# Antibody Fv design against Arenimonas glutaredoxin

Target, glutaredoxin from Arenimonas: MYTTAVCPYCVAAKNFLKSRGAEWEEVRVDLDLEQRRQMMARTQRTSVPQIFVGETHVGGYDELVALDRAGGLKPLLEGQA

Starting Fv, numbered sequentially along each chain: VH: DVQLQESGPGLVKPSQSLSLTCSVTGYSITSRGYLNWIRQFPGNKLEWMGYILSIGLTDYNPSLKNRVSITRDTSKNQFFLKLNSVTAEDTARYYCTRNWDFDHYWGQGTLVTVSA VL: DIVMTQSQKFMSTSVGDRVSITCKASQNIYIDLAWYQQKPGQSPKLLIYSVEFRHTGVPDRFTGSGSGTDFTLTINNMKSEDLADYFCQQSTSLPLTFGAGTKLELK

Predicted structure:
């Protein structure tokens, strides 16, 4: 998950993942330009959060919730075991 | 085509409350993003007052000492600023703004003068 | 609160010049810096976010640099339409805070 220090949507995404028993690795994009450039190149977005499961780009908070509602989140996470 | 337009009284007496409306067109305020109030004092100094998110969360500048509240009416696609117990130091041009991703929009601002 | 200091309130310049506007933060803000342009009678407009990235439609003569506490907005080949106030803004912590602005003027 790509995040910044001031990010209420990141907090919402983390709380959602925690409620589903999922874990995450956090990549801060506000500490230096390397990770900021990487996120923008991989996603074509400037907003955080940006969530990947392996190489699969889920998107941000809204996309995470929509994926889970469609029944796709748990299978995707299990495919990364 | 997104537009934000501030409206409200241009003159407010000291100790009263300032109330402003931001009317939004071309974008639903229930969509993700940050909806801010920012004011600009005489002499050009800018101050962030606070924001409200699409999910209803708010955060405020602590310098305003709980005098500020930001609310919204999604059925009218509007969000609001209320500033209590105003003084002459609250005289400024008040802007509503939106930012998310590549969307960075500012209203034209409305001048509010606090005077007896 | 993080204080953003723009030490030059006014800068005199000429069309075609290279102009550099500085901004200093009172504590480390890493790369959480944006630059805004404000022309007379207009609202501020985003120019640069995260130190160096140009917002959509911003000419490439605007470049940003710096990190930590010291940041610079550079205008290469100054044009008359670039005469404006310029503000830096940090987003490392709430409240979001702005510099006092630097006004570019013609000599």

All structures and effects described here come from computation, not from experiment.

## Step 1: heavy-chain L53W and light-chain Y30G/E52R

Heavy-chain Leu53, in CDR-H2, packs against target Pro8 and Tyr9. Light-chain Tyr30, in CDR-L1, rests on target Leu31, while Glu52, in CDR-L2, touches target Leu33 and forms a salt bridge with Arg37.

The variant ranks far lower than the starting design and has no reliable predicted pose. Crowding by tryptophan, packing lost with glycine, or an arginine facing target Arg37 could each contribute.

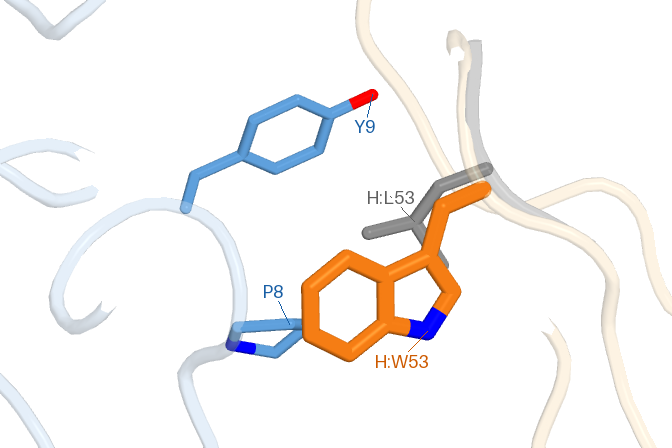
Heavy-chain L53W, overlaid on the earlier pose, by target Pro8 and Tyr9, with the old side chain gray, the new one orange and target residues blue. The close-ups each come from a single predicted structure, whose polar contacts are dashed; the text goes by what most predictions agree on, which may be fewer bonds.

## Step 2: heavy-chain I55L

Heavy-chain Ile55, in CDR-H2, lies against target Tyr9.

The rank is essentially unchanged, so isoleucine stays. Leucine only grazes target Tyr61, which suggests that the Tyr9 contact from this position counts for little.

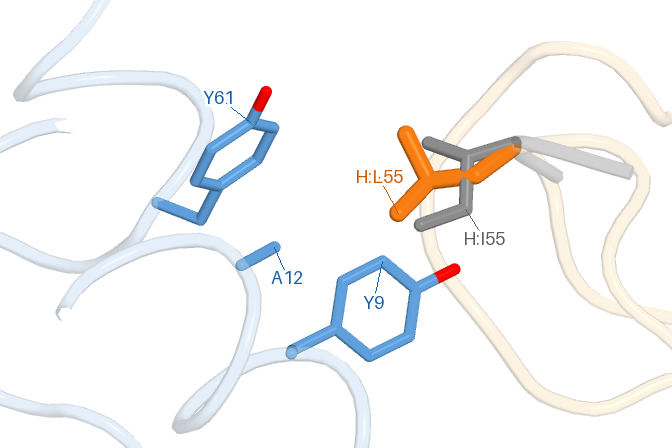
Heavy-chain I55L near target Tyr9, Ala12 and Tyr61.

## Step 3: heavy-chain D101K

Heavy-chain Asp101, in CDR-H3, forms a salt bridge with target Arg45 and hydrogen bonds with Thr46 and the Ser47 backbone.

By the model, the variant is far less likely to bind, and it cannot be placed with confidence. Lysine probably fails here because it cannot accept hydrogen bonds as a carboxylate does, and it brings positive charge toward Arg45.

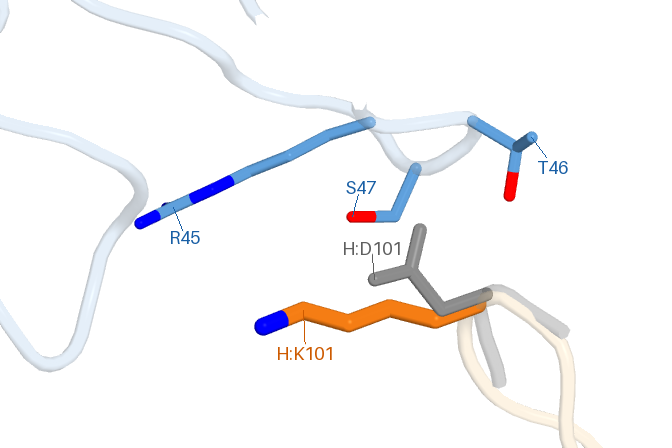
Heavy-chain D101K beside target Arg45, Thr46 and Ser47.

## Step 4: light-chain S91D

Light-chain Ser91, in CDR-L3, makes only glancing contact with target Val6.

Predicted affinity holds about level, and the substitution is not kept. Aspartate is just as peripheral, apparently finding no partner for its charge.

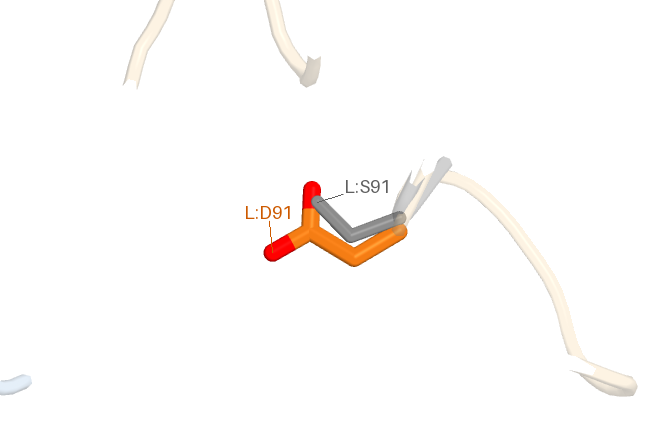
Light-chain S91D, with no target residue close enough to draw.

## Step 5: heavy-chain Y51W

Heavy-chain Tyr51, in CDR-H2, just reaches target Val6 and Pro8.

Predicted affinity increases, making this the best design so far. Trp51 packs against both residues, probably because its larger ring spans the gap to this nonpolar patch. The gain comes even though light-chain Ile31 loses contact with target Leu31 and Arg36.

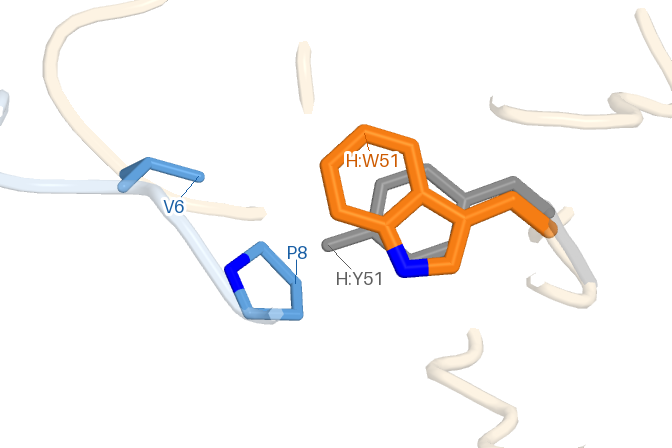
Heavy-chain Y51W beside target Val6 and Pro8.

## Step 6: heavy-chain R32I/L53I/F102K

Heavy-chain Arg32, in CDR-H1, packs on target Tyr9 and Asp62 and pairs with Glu63, but also lies near the positive Arg45. Heavy-chain Leu53 contacts target Pro8 and Tyr9, and Phe102, in CDR-H3, contacts target Thr46.

This variant ranks higher, and all three substitutions are carried forward. Each new side chain keeps its predecessor's packing partners. Ile32 gives up the salt bridge but also removes the like-charge pairing with target Arg45. That trade may help, though the credit cannot be divided among the three.

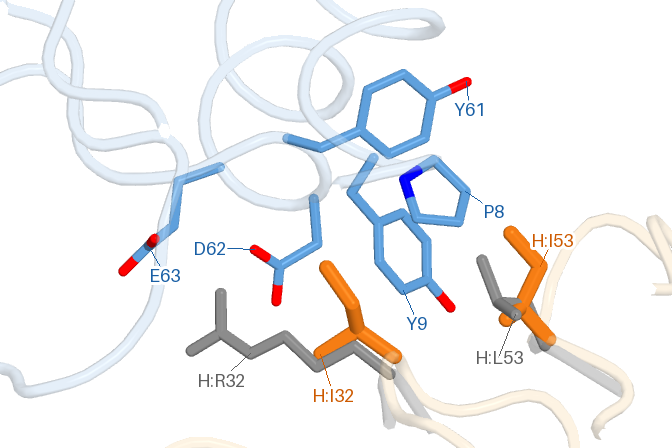
Heavy-chain R32I/L53I with target Pro8, Tyr9, Tyr61, Asp62 and Glu63.

## Step 7: light-chain S50M/S91I

Light-chain Ser50, in CDR-L2, hydrogen-bonds to target Arg36, and Ser91 skims target Val6.

The variant is predicted to bind more weakly than the best design so far and is dropped. Met50 packs on Arg36 without the hydrogen bond, while Ile91 remains marginal. Losing that bond is a plausible cause, despite added contacts from light-chain Ile31 and Asp32 to target Asp30.

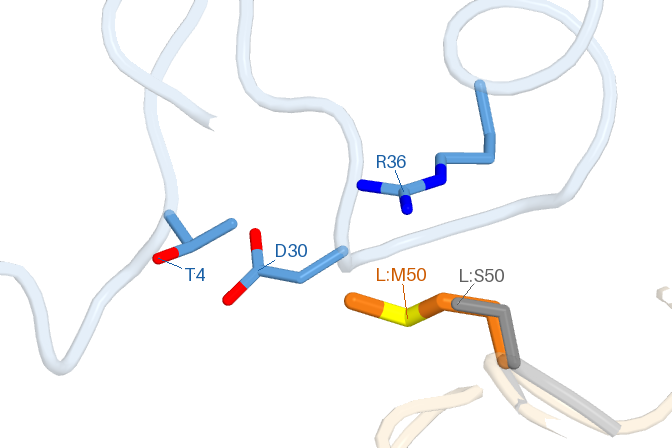
Light-chain S50M near target Thr4, Asp30 and Arg36.

## Step 8: heavy-chain G33I/S54L and light-chain F53W

Heavy-chain Gly33 (CDR-H1) and Ser54 (CDR-H2) both hydrogen-bond to target Tyr9 through their backbones, and the serine side chain bonds to it too. Light-chain Phe53, in CDR-L2, sits against the target helix at Leu33, Arg36, Arg37 and Met40.

The rank falls sharply, and no dependable pose emerges. Every substitution adds bulk at an existing contact, so crowding is a reasonable guess, but its source is unresolved.

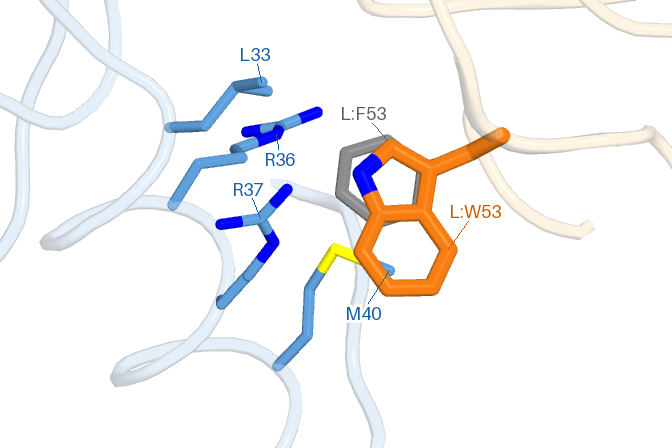
Light-chain F53W, overlaid on the earlier pose, with target Leu33, Arg36, Arg37 and Met40.

## Step 9: heavy-chain S31R

Heavy-chain Ser31, in CDR-H1, has no consistent contact with the target.

By the model, binding is about as likely as before, and serine remains. The longer arginine finds no lasting partner either, so the position appears to lie outside the interface.

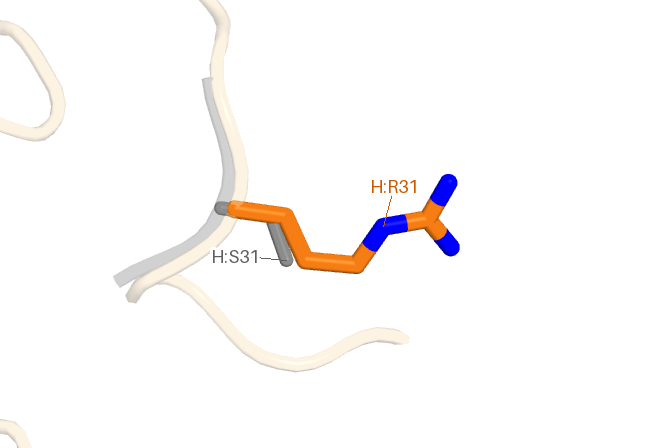
Heavy-chain S31R, with no target residue within drawing range.

## Step 10: heavy-chain W100H/D101W and light-chain T92Y

In CDR-H3, heavy-chain Trp100 packs on target Tyr9 and Ser47, and Asp101 hydrogen-bonds to target Thr46 and Ser47. Light-chain Thr92, in CDR-L3, brushes target Ala5 and Val6.

Predicted affinity decreases greatly, and the variant is set aside. His100 hardly reaches Ser47, Trp101 lies on Thr46 without hydrogen bonds, and heavy-chain Lys102 loses Thr46. Light-chain Tyr92 gains packing on Ala5. The lost CDR-H3 interactions are the likeliest cause, consistent with D101K.

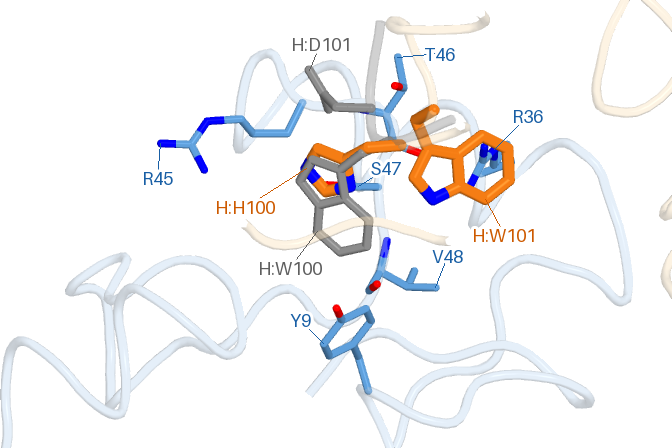
Heavy-chain W100H/D101W among target Tyr9, Arg36, Arg45, Thr46, Ser47 and Val48.

## Step 11: light-chain Y30R/L94F

Light-chain Tyr30 contacts target Leu31, and Leu94, in CDR-L3, contacts target Val6.

The pair ranks lower and is not kept. Arg30 retains Leu31 and gains a salt bridge and a hydrogen bond with target Asp30, but approaches target Arg28. Phe94 still packs on Val6, while heavy-chain Ile53 loses target Pro8. Repulsion from Arg28 or the lost packing may outweigh the new bonds.

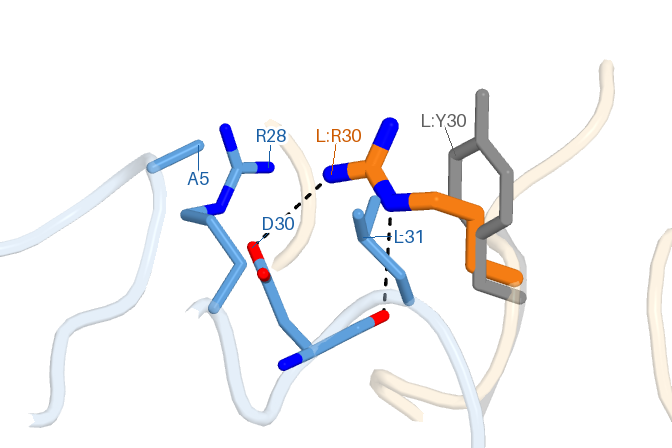
Light-chain Y30R with target Ala5, Arg28, Asp30 and Leu31.

## Step 12: heavy-chain I32K

Heavy-chain Ile32 packs against target Tyr9 and Asp62.

With lysine, the design is predicted to bind more weakly, so isoleucine stays. Lys32 keeps both contacts and restores the salt bridge to target Glu63, so the contacts alone do not explain the decline. Together with step 6, it suggests that a nonpolar side chain suits this spot better than a positive one.

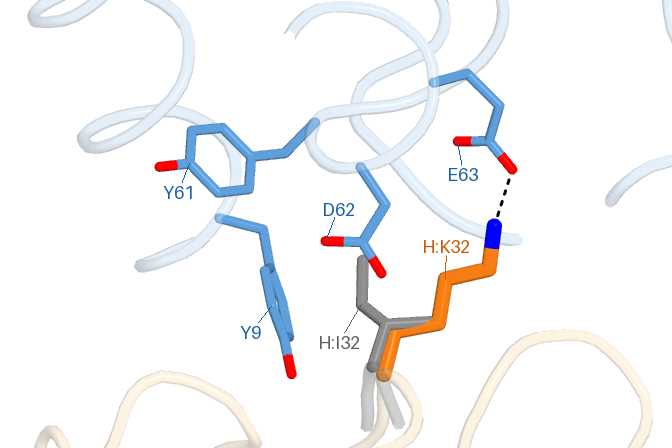
Heavy-chain I32K with target Tyr9, Tyr61, Asp62 and Glu63.

## Step 13: heavy-chain S54Q/K102R and light-chain Y30R

Heavy-chain Ser54 hydrogen-bonds to target Tyr9, heavy-chain Lys102 rests on target Thr46, and light-chain Tyr30 rests on target Leu31.

The model makes this variant less likely to bind, and it is discarded. Gln54 keeps the hydrogen bonds and adds packing on Tyr9, and Arg102 keeps Thr46. Arg30 again pairs with target Asp30 near Arg28. Heavy-chain Ile53 again loses target Pro8, and Asp101 loses a hydrogen bond to target Ser47. The parallel with step 11 casts suspicion on Y30R, though it is never tested alone.

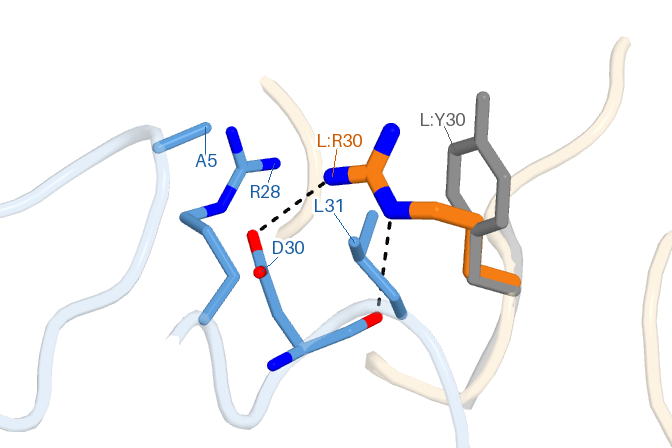
Light-chain Y30R near target Ala5, Arg28, Asp30 and Leu31.

## Step 14: light-chain I31Y/E52D/T92Y

Light-chain Ile31, in CDR-L1, packs on target Asp30, Asp32, Leu33 and Arg36. Light-chain Glu52 touches target Leu33 and pairs with Arg37, while Thr92 grazes target Ala5 and Val6.

The variant ranks about level with the best design so far, which stands. Tyr31 forms a backbone hydrogen bond with target Asp30 and gains Leu31, but loses Asp32 and Arg36. The shorter Asp52 keeps the salt bridge without touching Leu33, and Tyr92 packs on Ala5. Light-chain Tyr49 also loses target Met40. Gains and losses seem to cancel.

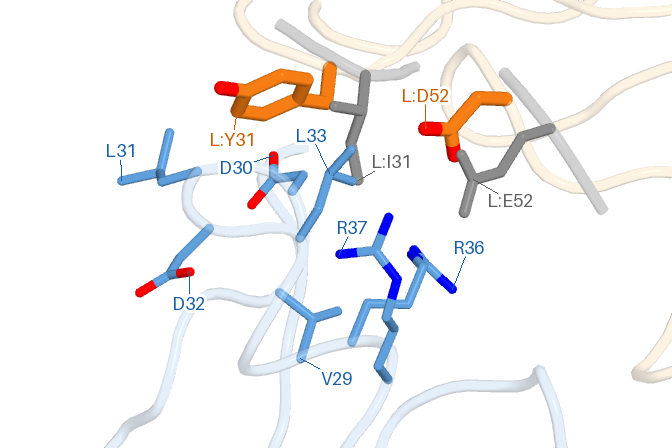
Light-chain I31Y/E52D with target Val29, Asp30, Leu31, Asp32, Leu33, Arg36 and Arg37.

## Step 15: heavy-chain S54I and light-chain D32N

Heavy-chain Ser54 hydrogen-bonds to target Tyr9 through both backbone and side chain. Light-chain Asp32, in CDR-L1, sits near the like charge of target Asp30.

Predicted affinity increases, and both substitutions are kept. Ile54 retains the backbone bond and trades the side-chain bond for packing on Tyr9. The neutral Asn32 packs on Asp30 and hydrogen-bonds to its backbone. Relief of repulsion, added nonpolar contact, or both may be responsible, even as heavy-chain Asp101 loses its hydrogen bonds to target Ser47.

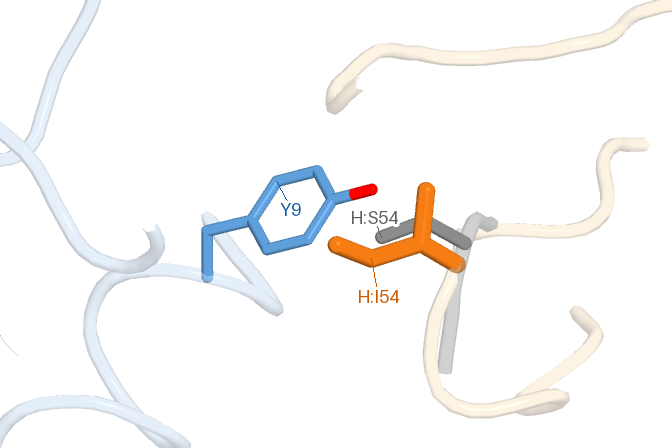
Heavy-chain S54I beside target Tyr9.

## Final design

The best design overall carries heavy-chain R32I/Y51W/L53I/S54I/F102K and light-chain D32N. It ranks far higher than the starting design, and its interface is predicted with confidence.

Final sequence: VH: DVQLQESGPGLVKPSQSLSLTCSVTGYSITSIGYLNWIRQFPGNKLEWMGWIIIIGLTDYNPSLKNRVSITRDTSKNQFFLKLNSVTAEDTARYYCTRNWDKDHYWGQGTLVTVSA VL: DIVMTQSQKFMSTSVGDRVSITCKASQNIYINLAWYQQKPGQSPKLLIYSVEFRHTGVPDRFTGSGSGTDFTLTINNMKSEDLADYFCQQSTSLPLTFGAGTKLELK

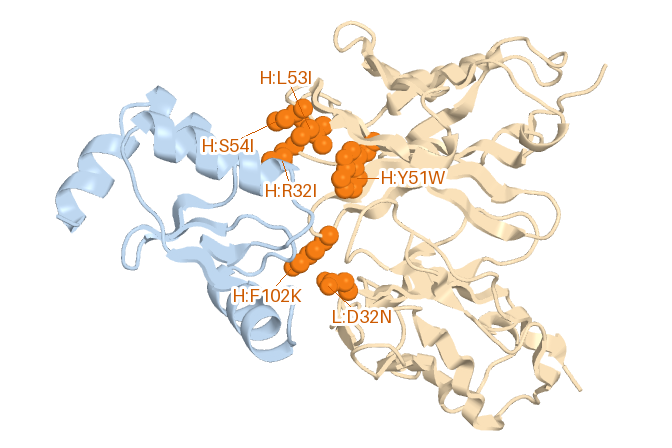
The whole final complex, with the target pale blue, the binder pale orange and side chains that differ from the start as orange spheres.

## What this target wants from a binder

The predictions favor nonpolar cover for target Val6, Pro8 and Tyr9. Tryptophan at heavy-chain 51 is the one individually demonstrated predicted gain. Isoleucines at heavy-chain 32, 53 and 54 join Tyr34 and Trp100 around Tyr9, which also hydrogen-bonds to the backbone at heavy-chain 33 and 54.

At the target's Gln44–Ser47 loop, they favor a short, acidic hydrogen-bond acceptor, heavy-chain Asp101. Beside it, Lys102 bonds to the Gln44 backbone in the final model.

On the light-chain side, the favored arrangement has neutral Asn32 facing target Asp30, Ser50 hydrogen-bonding to target Arg36, and an acid at position 52 pairing with target Arg37. Light-chain Ile31, Tyr49 and Phe53 pack along the target's Leu33–Met40 helix.

The predictions argue against lysine at heavy-chain 32 or 101. Combined substitutions also counsel caution about arginine at light-chain 30 or 52, replacing heavy-chain Trp100 or light-chain Ser50, and adding bulk at heavy-chain 33 or at position 53 of either chain. A new salt bridge does not ensure a higher rank, and the single substitutions at heavy-chain 31 and 55 and light-chain 91 make little predicted difference.